The target is a YolD-like family protein from Flavobacteriaceae.

Target sequence: MTTTFKPIEKEAIADLIFPVTDVLTDKHEILQRKQDLERAMVIGNTEHVKIEIFFEDDKEQYVTNTTVWAVTPEHIVLKKGVTIPIKRIYRII

Starting binder sequence: NHLSEEQLYQIASLRAKEEVERFEREEAEGAAAGGDPRASRRRKRRALRALQRIQDEFERLMEEARRRNQ

Here is the predicted structure of the unmutated complex.
Amino acid sequence: MTTTFKPIEKEAIADLIFPVTDVLTDKHEILQRKQDLERAMVIGNTEHVKIEIFFEDDKEQYVTNTTVWAVTPEHIVLKKGVTIPIKRIYRII
Amino acid sequence: NHLSEEQLYQIASLRAKEEVERFEREEAEGAAAGGDPRASRRRKRRALRALQRIQDEFERLMEEARRRNQ
Repeated sequence: MTTTFKPIEKEAIADLIFPVTDVLTDKHEILQRKQDLERAMVIGNTEHVKIEIFFEDDKEQYVTNTTVWAVTPEHIVLKKGVTIPIKRIYRII
Repeated sequence: NHLSEEQLYQIASLRAKEEVERFEREEAEGAAAGGDPRASRRRKRRALRALQRIQDEFERLMEEARRRNQ
């Protein structure tokens, strides 16, 4: 099955509905995802670099290009009060 | 006593992290106590308002810092 991630602006992300399930099942990918997000937060805070975040709500797969403001145990925090549950993130670039 | 743009970013990032972590703890506590949907919605609205205030203050301070550097 071929899927394409749709671009979405961070302001629209607040309206999305996220299931509680993890989009990943492989333990190594899950650990790597968290480590990558932590690194992206550090780089964003020092270099103000935008990254591509690939994630999924209850219906569709999206990509957003922004800076990770913070990482918590369960969420990433973007500007403008926008959060994405880490379990819904496939990868970042 | 003026913070740099990098320091302002770090402070806003920390404040946002703390507010979302607070929301996560309160949501977990609410689920353990029965999962009342109205209480969950109130917690979400409060967290959103707190993040909006953090963002607004951050943008105000950044605008001031950028004007000082022009």

All structures and effects described here are computed predictions of the interface, not measurements.

Y9R/L51M, made on the starting design, lowers predicted affinity sharply. Originally, Tyr9 in the binder's first helix lies against target Asn45, His48 and Trp69, and Leu51 in its second helix rests on target Gly81. The mutant has no reliable binding position, and neither mutation can be blamed alone. The starting design remains the current lead.

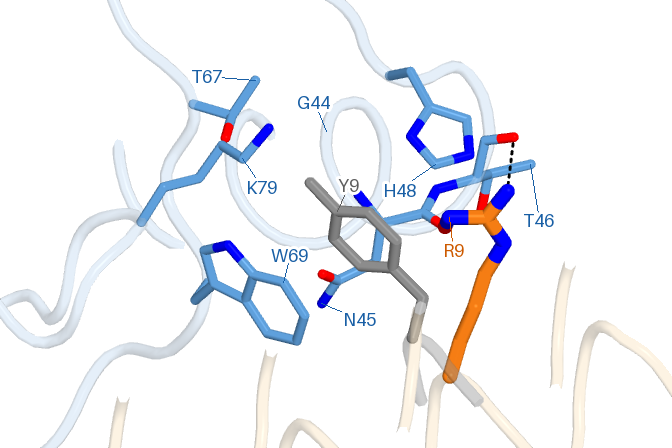
Y9R is shown with the old side chain in gray, the new one in orange and target residues, including Asn45, His48 and Trp69, in blue. Each close-up shows one of several predicted models, with close polar atoms joined by dashes; the discussion ignores those that don't recur across predictions.

With A16Q/K17Q, predicted affinity falls steeply. In the first helix, Ala16 touches target Trp69 and Lys17 touches target Ala70, but the mutant cannot be placed with confidence. Glutamine may be too large for the alanine's space, though the pair does not isolate that effect.

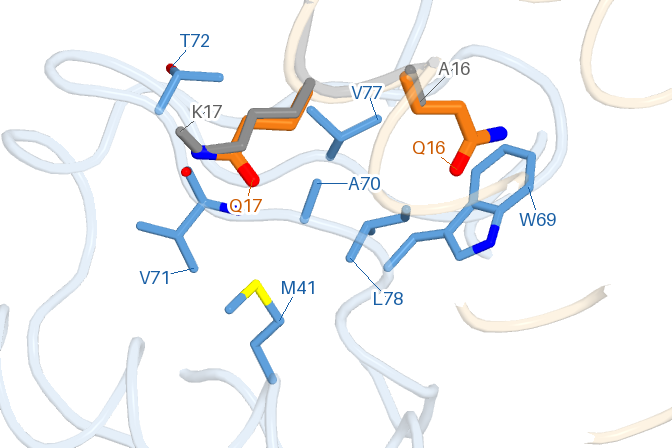
A16Q/K17Q is laid onto the earlier pose beside target Trp69 and Ala70.

E6N/L48Q raises predicted affinity. Binder Glu6 has no consistent partner, whereas Asn6 hydrogen-bonds to target His48. Binder position 48 stays peripheral, grazing target Gly81 as leucine and Ala14 as glutamine. The new bond is a plausible cause, but either mutation could contribute. Both are carried forward in the current lead.

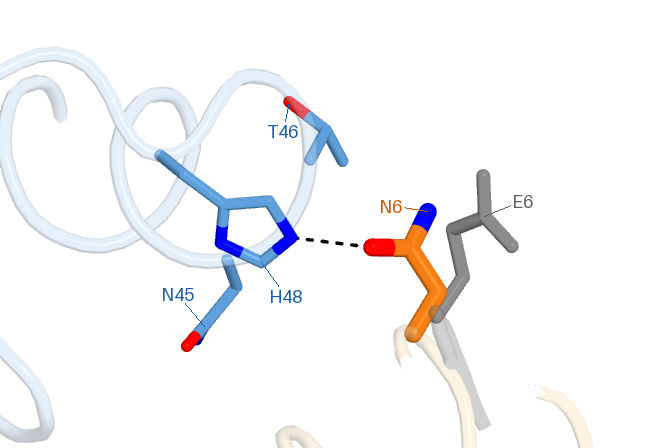
E6N is shown near target Asn45, Thr46 and His48.

Y9I/E59A brings a large fall in predicted affinity. In the current lead, Tyr9 spans target Gly44, Asn45, His48 and Trp69, while Glu59 only brushes target Lys80. The mutant's placement is uncertain. Losing the broad aromatic ring seems the likelier cause, given how little the glutamate touches.

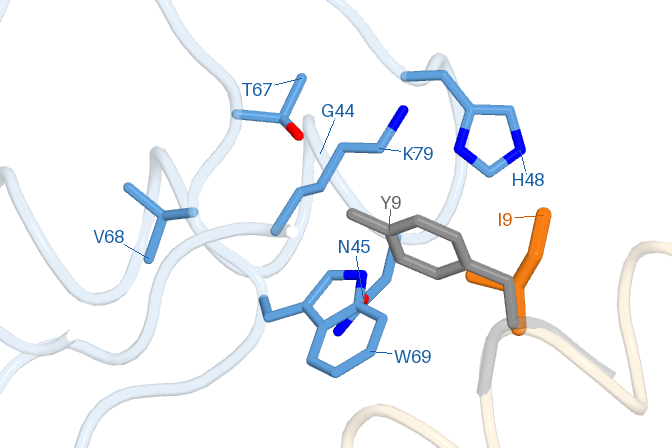
Y9I is overlaid on the earlier pose near target Asn45, His48 and Trp69.

For F58Y, predicted affinity drops sharply. Phe58, in the second helix, leans on target Trp69, and adding just a hydroxyl leaves no dependable model of the complex. The site may lack room for a longer side chain, or a partner for its polar tip.

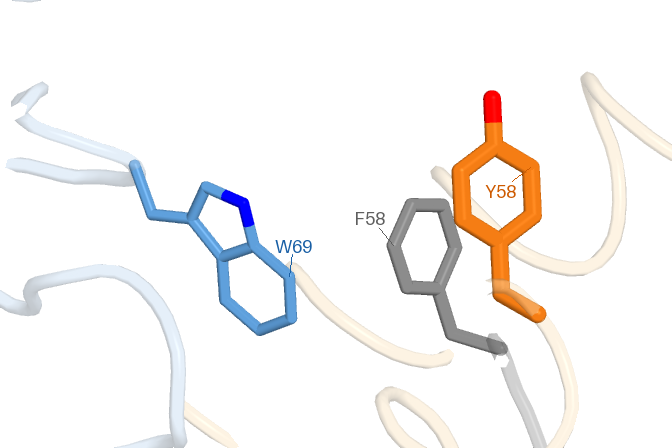
F58Y is laid onto the earlier pose next to target Trp69.

V20M lowers predicted affinity. Binder Val20 sits among target Thr72, His75 and Val77; methionine keeps the latter two and reaches Thr83, but leaves Thr72. A compact, branched side chain appears to fit this patch better than a long, flexible one.

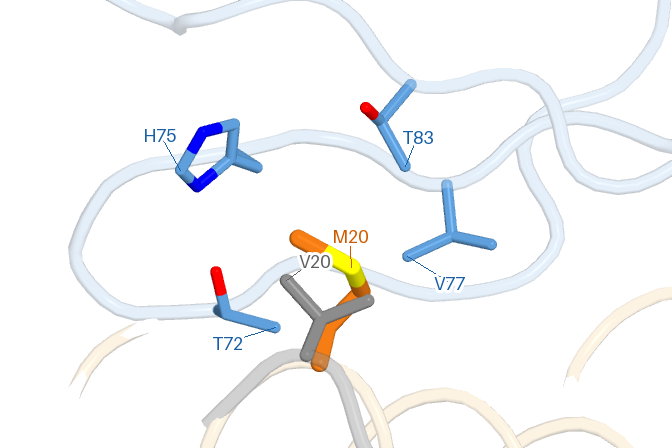
V20M appears with target Thr72, His75, Val77 and Thr83.

In the K17R/F58R mutant, predicted affinity falls a long way. Arg17 trades the lysine's contact with target Ala70 for a hydrogen bond to the target's Val71 backbone. Arg58 only skims target Trp69 and Lys79, where phenylalanine packs against the tryptophan, and binder Gln55 stops packing against target Lys80. The lost packing probably outweighs the added bond.

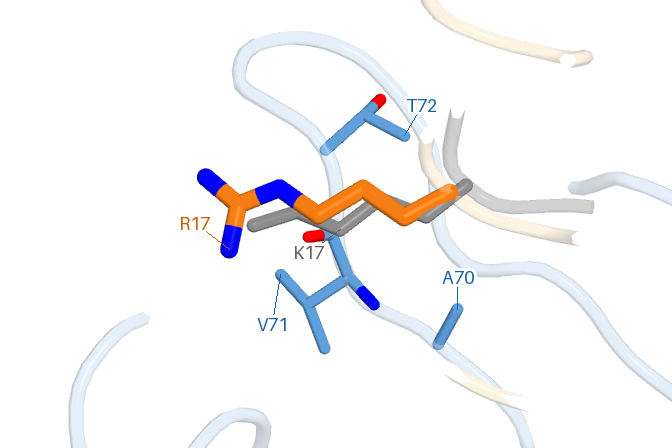
K17R is drawn beside target Ala70, Val71 and Thr72.

Y9R/L51Y cuts predicted affinity heavily. Of the tyrosine's target partners, Arg9 retains only Asn45, while Tyr51 keeps target Gly81 and adds Thr83. Elsewhere, binder Gln52 meets target Lys80, and binder Ala16 leaves target Trp69. Arginine seems a poor substitute for a ring at position 9, although bulk at 51 may also hurt.

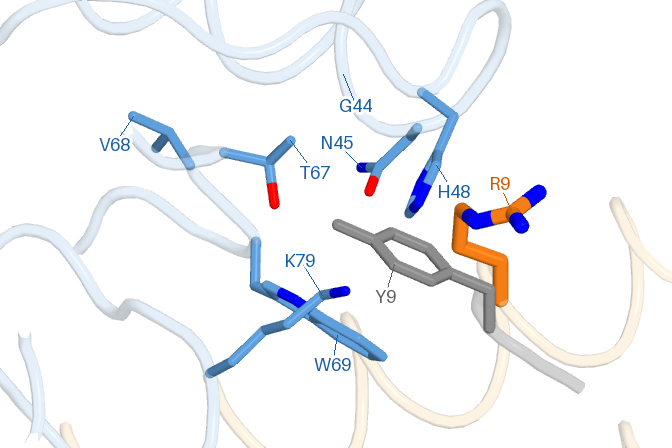
Y9R is shown among target Gly44, Asn45, His48 and Trp69.

F23M/E24L leaves predicted affinity about the same. Met23 touches target His75 as Phe23 does. Leu24 still lies against target Glu74 and His75, but loses the glutamate's hydrogen bonds to Thr72, His75 and the Glu74 and His75 backbone. Removing a negative charge near target Glu74 may compensate.

The binder also shifts. Its Gln48 bonds to the target's Lys80 backbone and touches Gly81, and its Gln52 meets Lys80. Meanwhile, binder Tyr9 leaves target His48, binder Val20 leaves target Val77, and binder Ser13 loses its bond to the target's Trp69 backbone. These changes may cancel out, and the mutant is not kept.

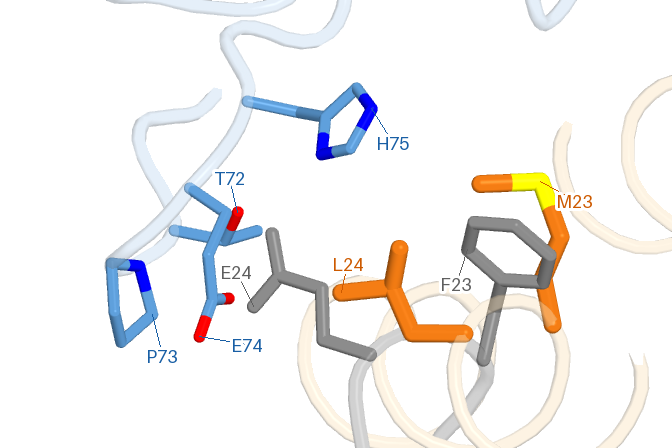
F23M/E24L appears alongside target Thr72, Pro73, Glu74 and His75.

With Q48I/Q55V, predicted affinity is much lower. Binder Gln48 hardly reaches target Ala14, but binder Gln55 lies against target Trp69 and Lys80 and hydrogen-bonds to the Lys80 backbone. The mutant finds no convincing position. Valine's side chain cannot form that bond, making Q55V the stronger suspect.

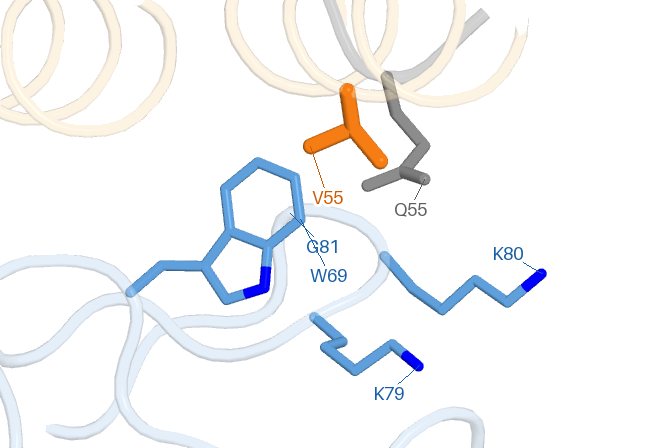
Q55V is shown with target Trp69, Lys79, Lys80 and Gly81.

S13D/Q55V sends predicted affinity far down, and the binding arrangement is unresolved. Both original side chains bond to the target backbone, Ser13 at Trp69 and Gln55 at Lys80. Unlike serine, charged aspartate cannot donate a side-chain hydrogen bond, but its effect cannot be separated from that of Q55V.

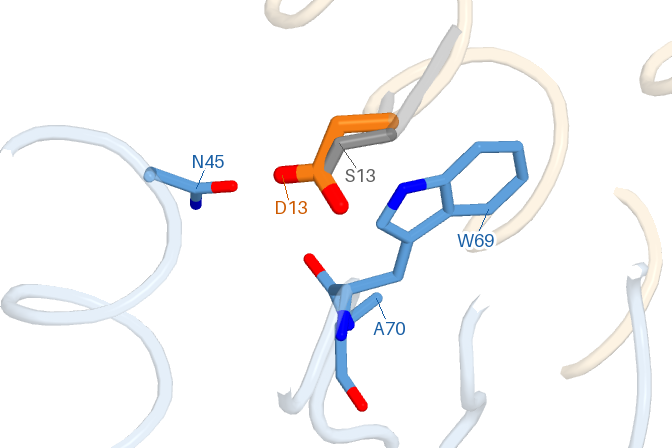
S13D is overlaid on the earlier pose by target Asn45, Trp69 and Ala70.

L51V produces a large rise in predicted affinity. Valine rests on target Gly81 just as leucine does, and the differences lie around it. Binder Gln55 gains hydrogen bonds to the target backbone at Leu78 and Gly81, and binder Gln52 replaces it in packing against target Lys80. Binder Ala16 loses contact with target Trp69. The shorter side chain may let the second helix settle into better bonding geometry. This mutant becomes the current lead.

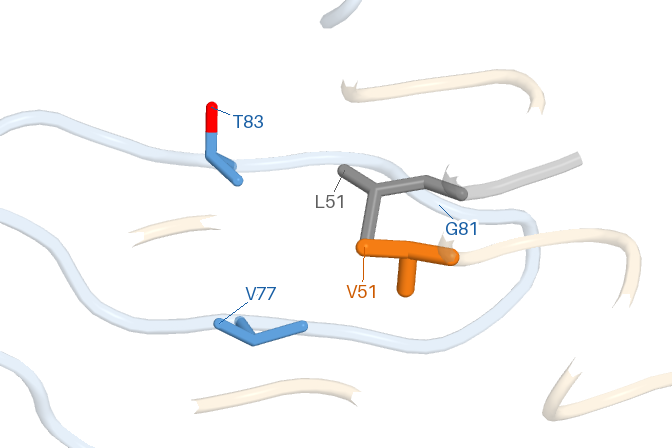
L51V is drawn with target Val77, Gly81 and Thr83.

For Q48M/Q55W, predicted affinity falls steeply, with no trustworthy placement of the binder. In the current lead, Gln48 is marginal, while Gln55 bonds to the target backbone at Leu78, Lys80 and Gly81 and lies against Trp69 and Lys79. A bulky indole probably cannot reproduce the bonding of glutamine's amide, which both donates and accepts.

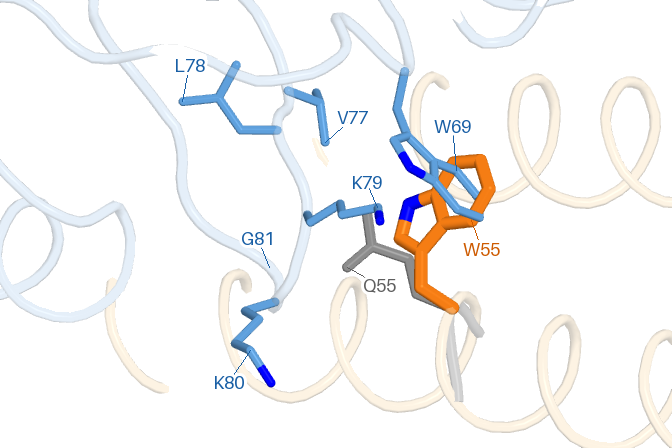
Q55W is laid onto the earlier pose near target Trp69 and Val77 through Gly81.

E24V/Q55S greatly reduces predicted affinity, and the mutant's contacts cannot be assigned reliably. Valine cannot make Glu24's hydrogen bonds around target His75, and serine is probably too short to bridge the target backbone as Gln55 does. Since leucine at binder position 24 is tolerated in F23M/E24L, suspicion leans toward Q55S.

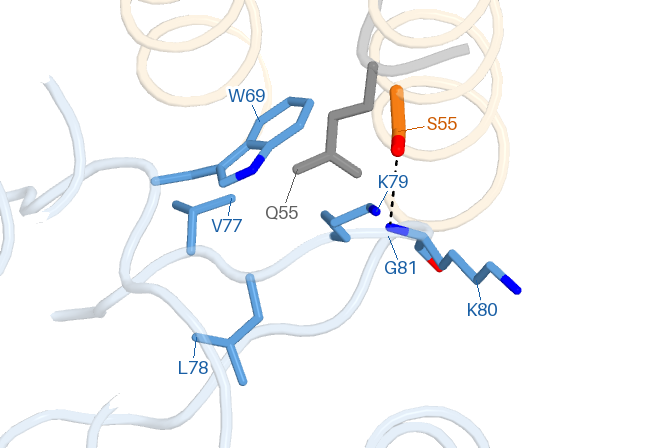
Q55S appears beside target Trp69, Leu78, Lys80 and Gly81.

With E21M/Q52Y, predicted affinity holds roughly steady. Met21 keeps the glutamate's contacts with target Thr72 and Pro73, and Tyr52 keeps the glutamine's with target Lys80. Both sites seem to accept varied chemistry. The current lead is unchanged.

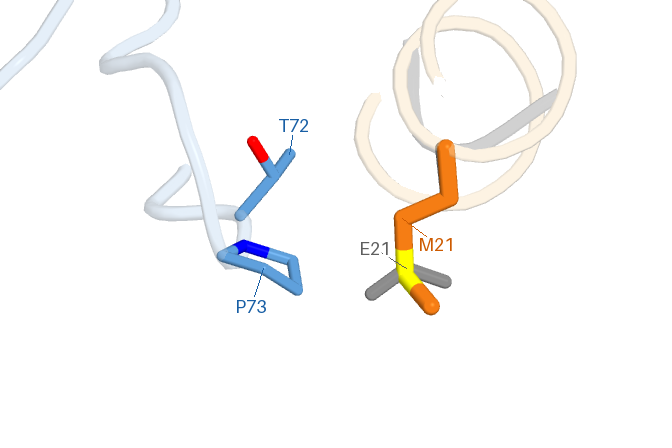
E21M is shown next to target Thr72 and Pro73.

In the Y9F/F58T mutant, predicted affinity rises. Phe9 keeps target His48 and Trp69 and exchanges Asn45 for Thr67, while Thr58 still touches target Trp69. Binder Glu59 now reaches that tryptophan too, and binder Gln48 bonds to the target's Lys80 backbone. The ring at position 9 seems to matter more than its hydroxyl, and a smaller residue at 58 may allow a closer approach. Neither mutation can be credited alone, and both join the current lead.

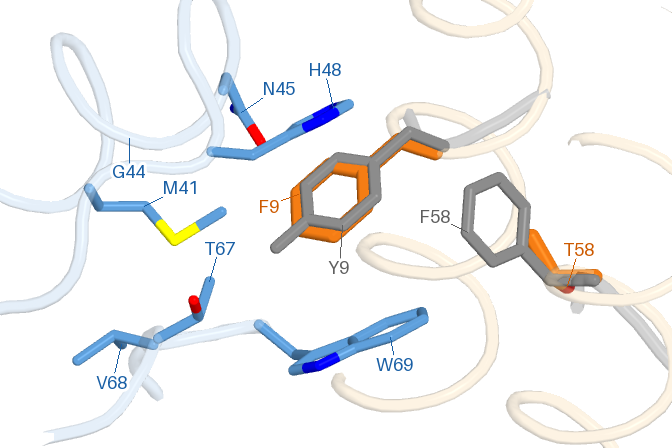
Y9F/F58T is drawn with target Asn45, His48, Thr67 and Trp69.

E24R makes predicted affinity fall. Arginine forms a salt bridge with target Glu74 but gives up the glutamate's hydrogen bonds and packing. Binder Val20 also leaves target Val77, and binder Glu21 leaves target Thr72 and Pro73. In return, binder Lys17 touches target Ala70 and binder Lys44 bonds to the target's Ala14 backbone. Matching the charge apparently does not repay the disrupted fit.

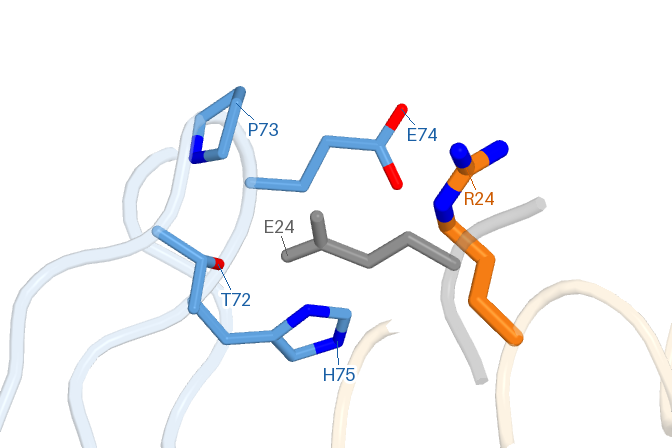
E24R appears with target Thr72, Pro73, Glu74 and His75.

A12F lowers predicted affinity by a wide margin. Binder Ala12 sits against target Trp69, whereas Phe12 finds no stable contact. Binder Glu59 also loses target Trp69, and binder Phe23 loses target His75. A ring probably cannot fit where the methyl group does, unsettling distant parts of the interface.

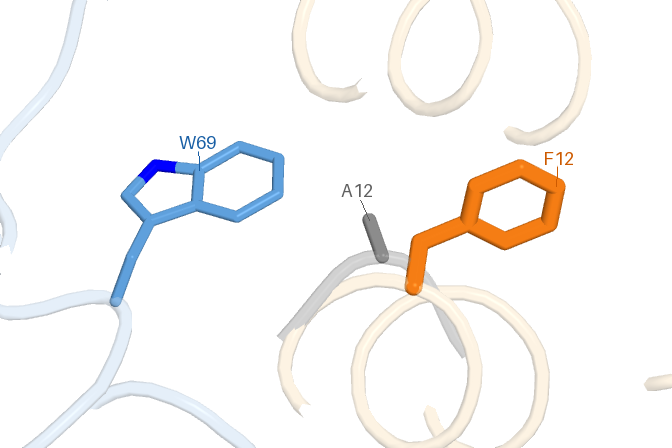
A12F is shown beside target Trp69.

Q52K makes little difference to predicted affinity. Lysine lies against target Lys80 as glutamine does, despite the like charges, although binder Gln48 loses its bond to that residue's backbone. Position 52 again looks tolerant, and the mutation is not retained.

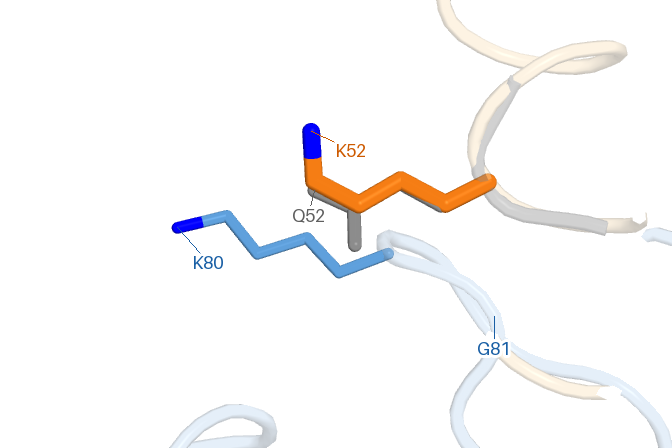
Q52K is drawn near target Lys80 and Gly81.

The best design of the series carries E6N/Y9F/L48Q/L51V/F58T. Its predicted affinity is far above that of the start, and its confidently modelled interface includes a salt bridge from binder Glu59 to target Lys79.

Final binder sequence: NHLSENQLFQIASLRAKEEVERFEREEAEGAAAGGDPRASRRRKRRAQRAVQRIQDETERLMEEARRRNQ

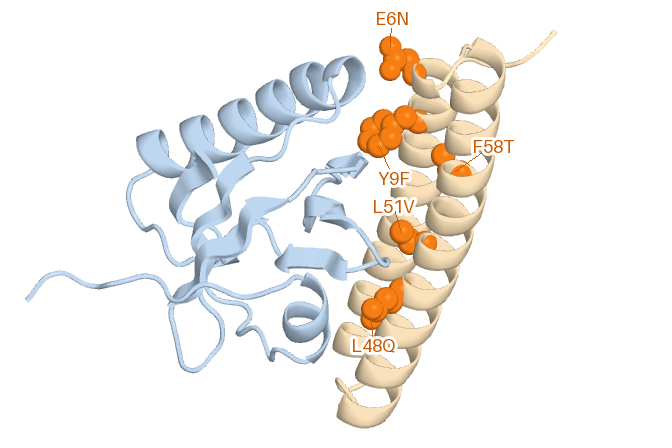
The final complex has the target in pale blue and the binder in pale orange, with side chains that differ from the start as orange spheres.

The predictions favor a binder that surrounds target Trp69 without crowding it: an aromatic ring at binder position 9, a small alanine at 12, and serine at 13 to bond with the backbone. At 58, threonine (tested only with Phe9) or phenylalanine is preferred to tyrosine or, probably, arginine.

Along target Leu78 to Gly81, they favor compact valine at binder position 51 and a hydrogen-bonding glutamine at 55. Every mutant replacing that glutamine loses much predicted affinity, though each also carries another mutation. Around target Thr72 to Val77, valine suits binder position 20 better than methionine, and glutamate suits 24 better than arginine, with leucine tolerated alongside Met23. Binder Asn6 and Gln48 help as a pair, while positions 21 and 52 allow variety. The changes to avoid are added bulk at close-fitting sites and loss of the ring at 9 or the amide at 55.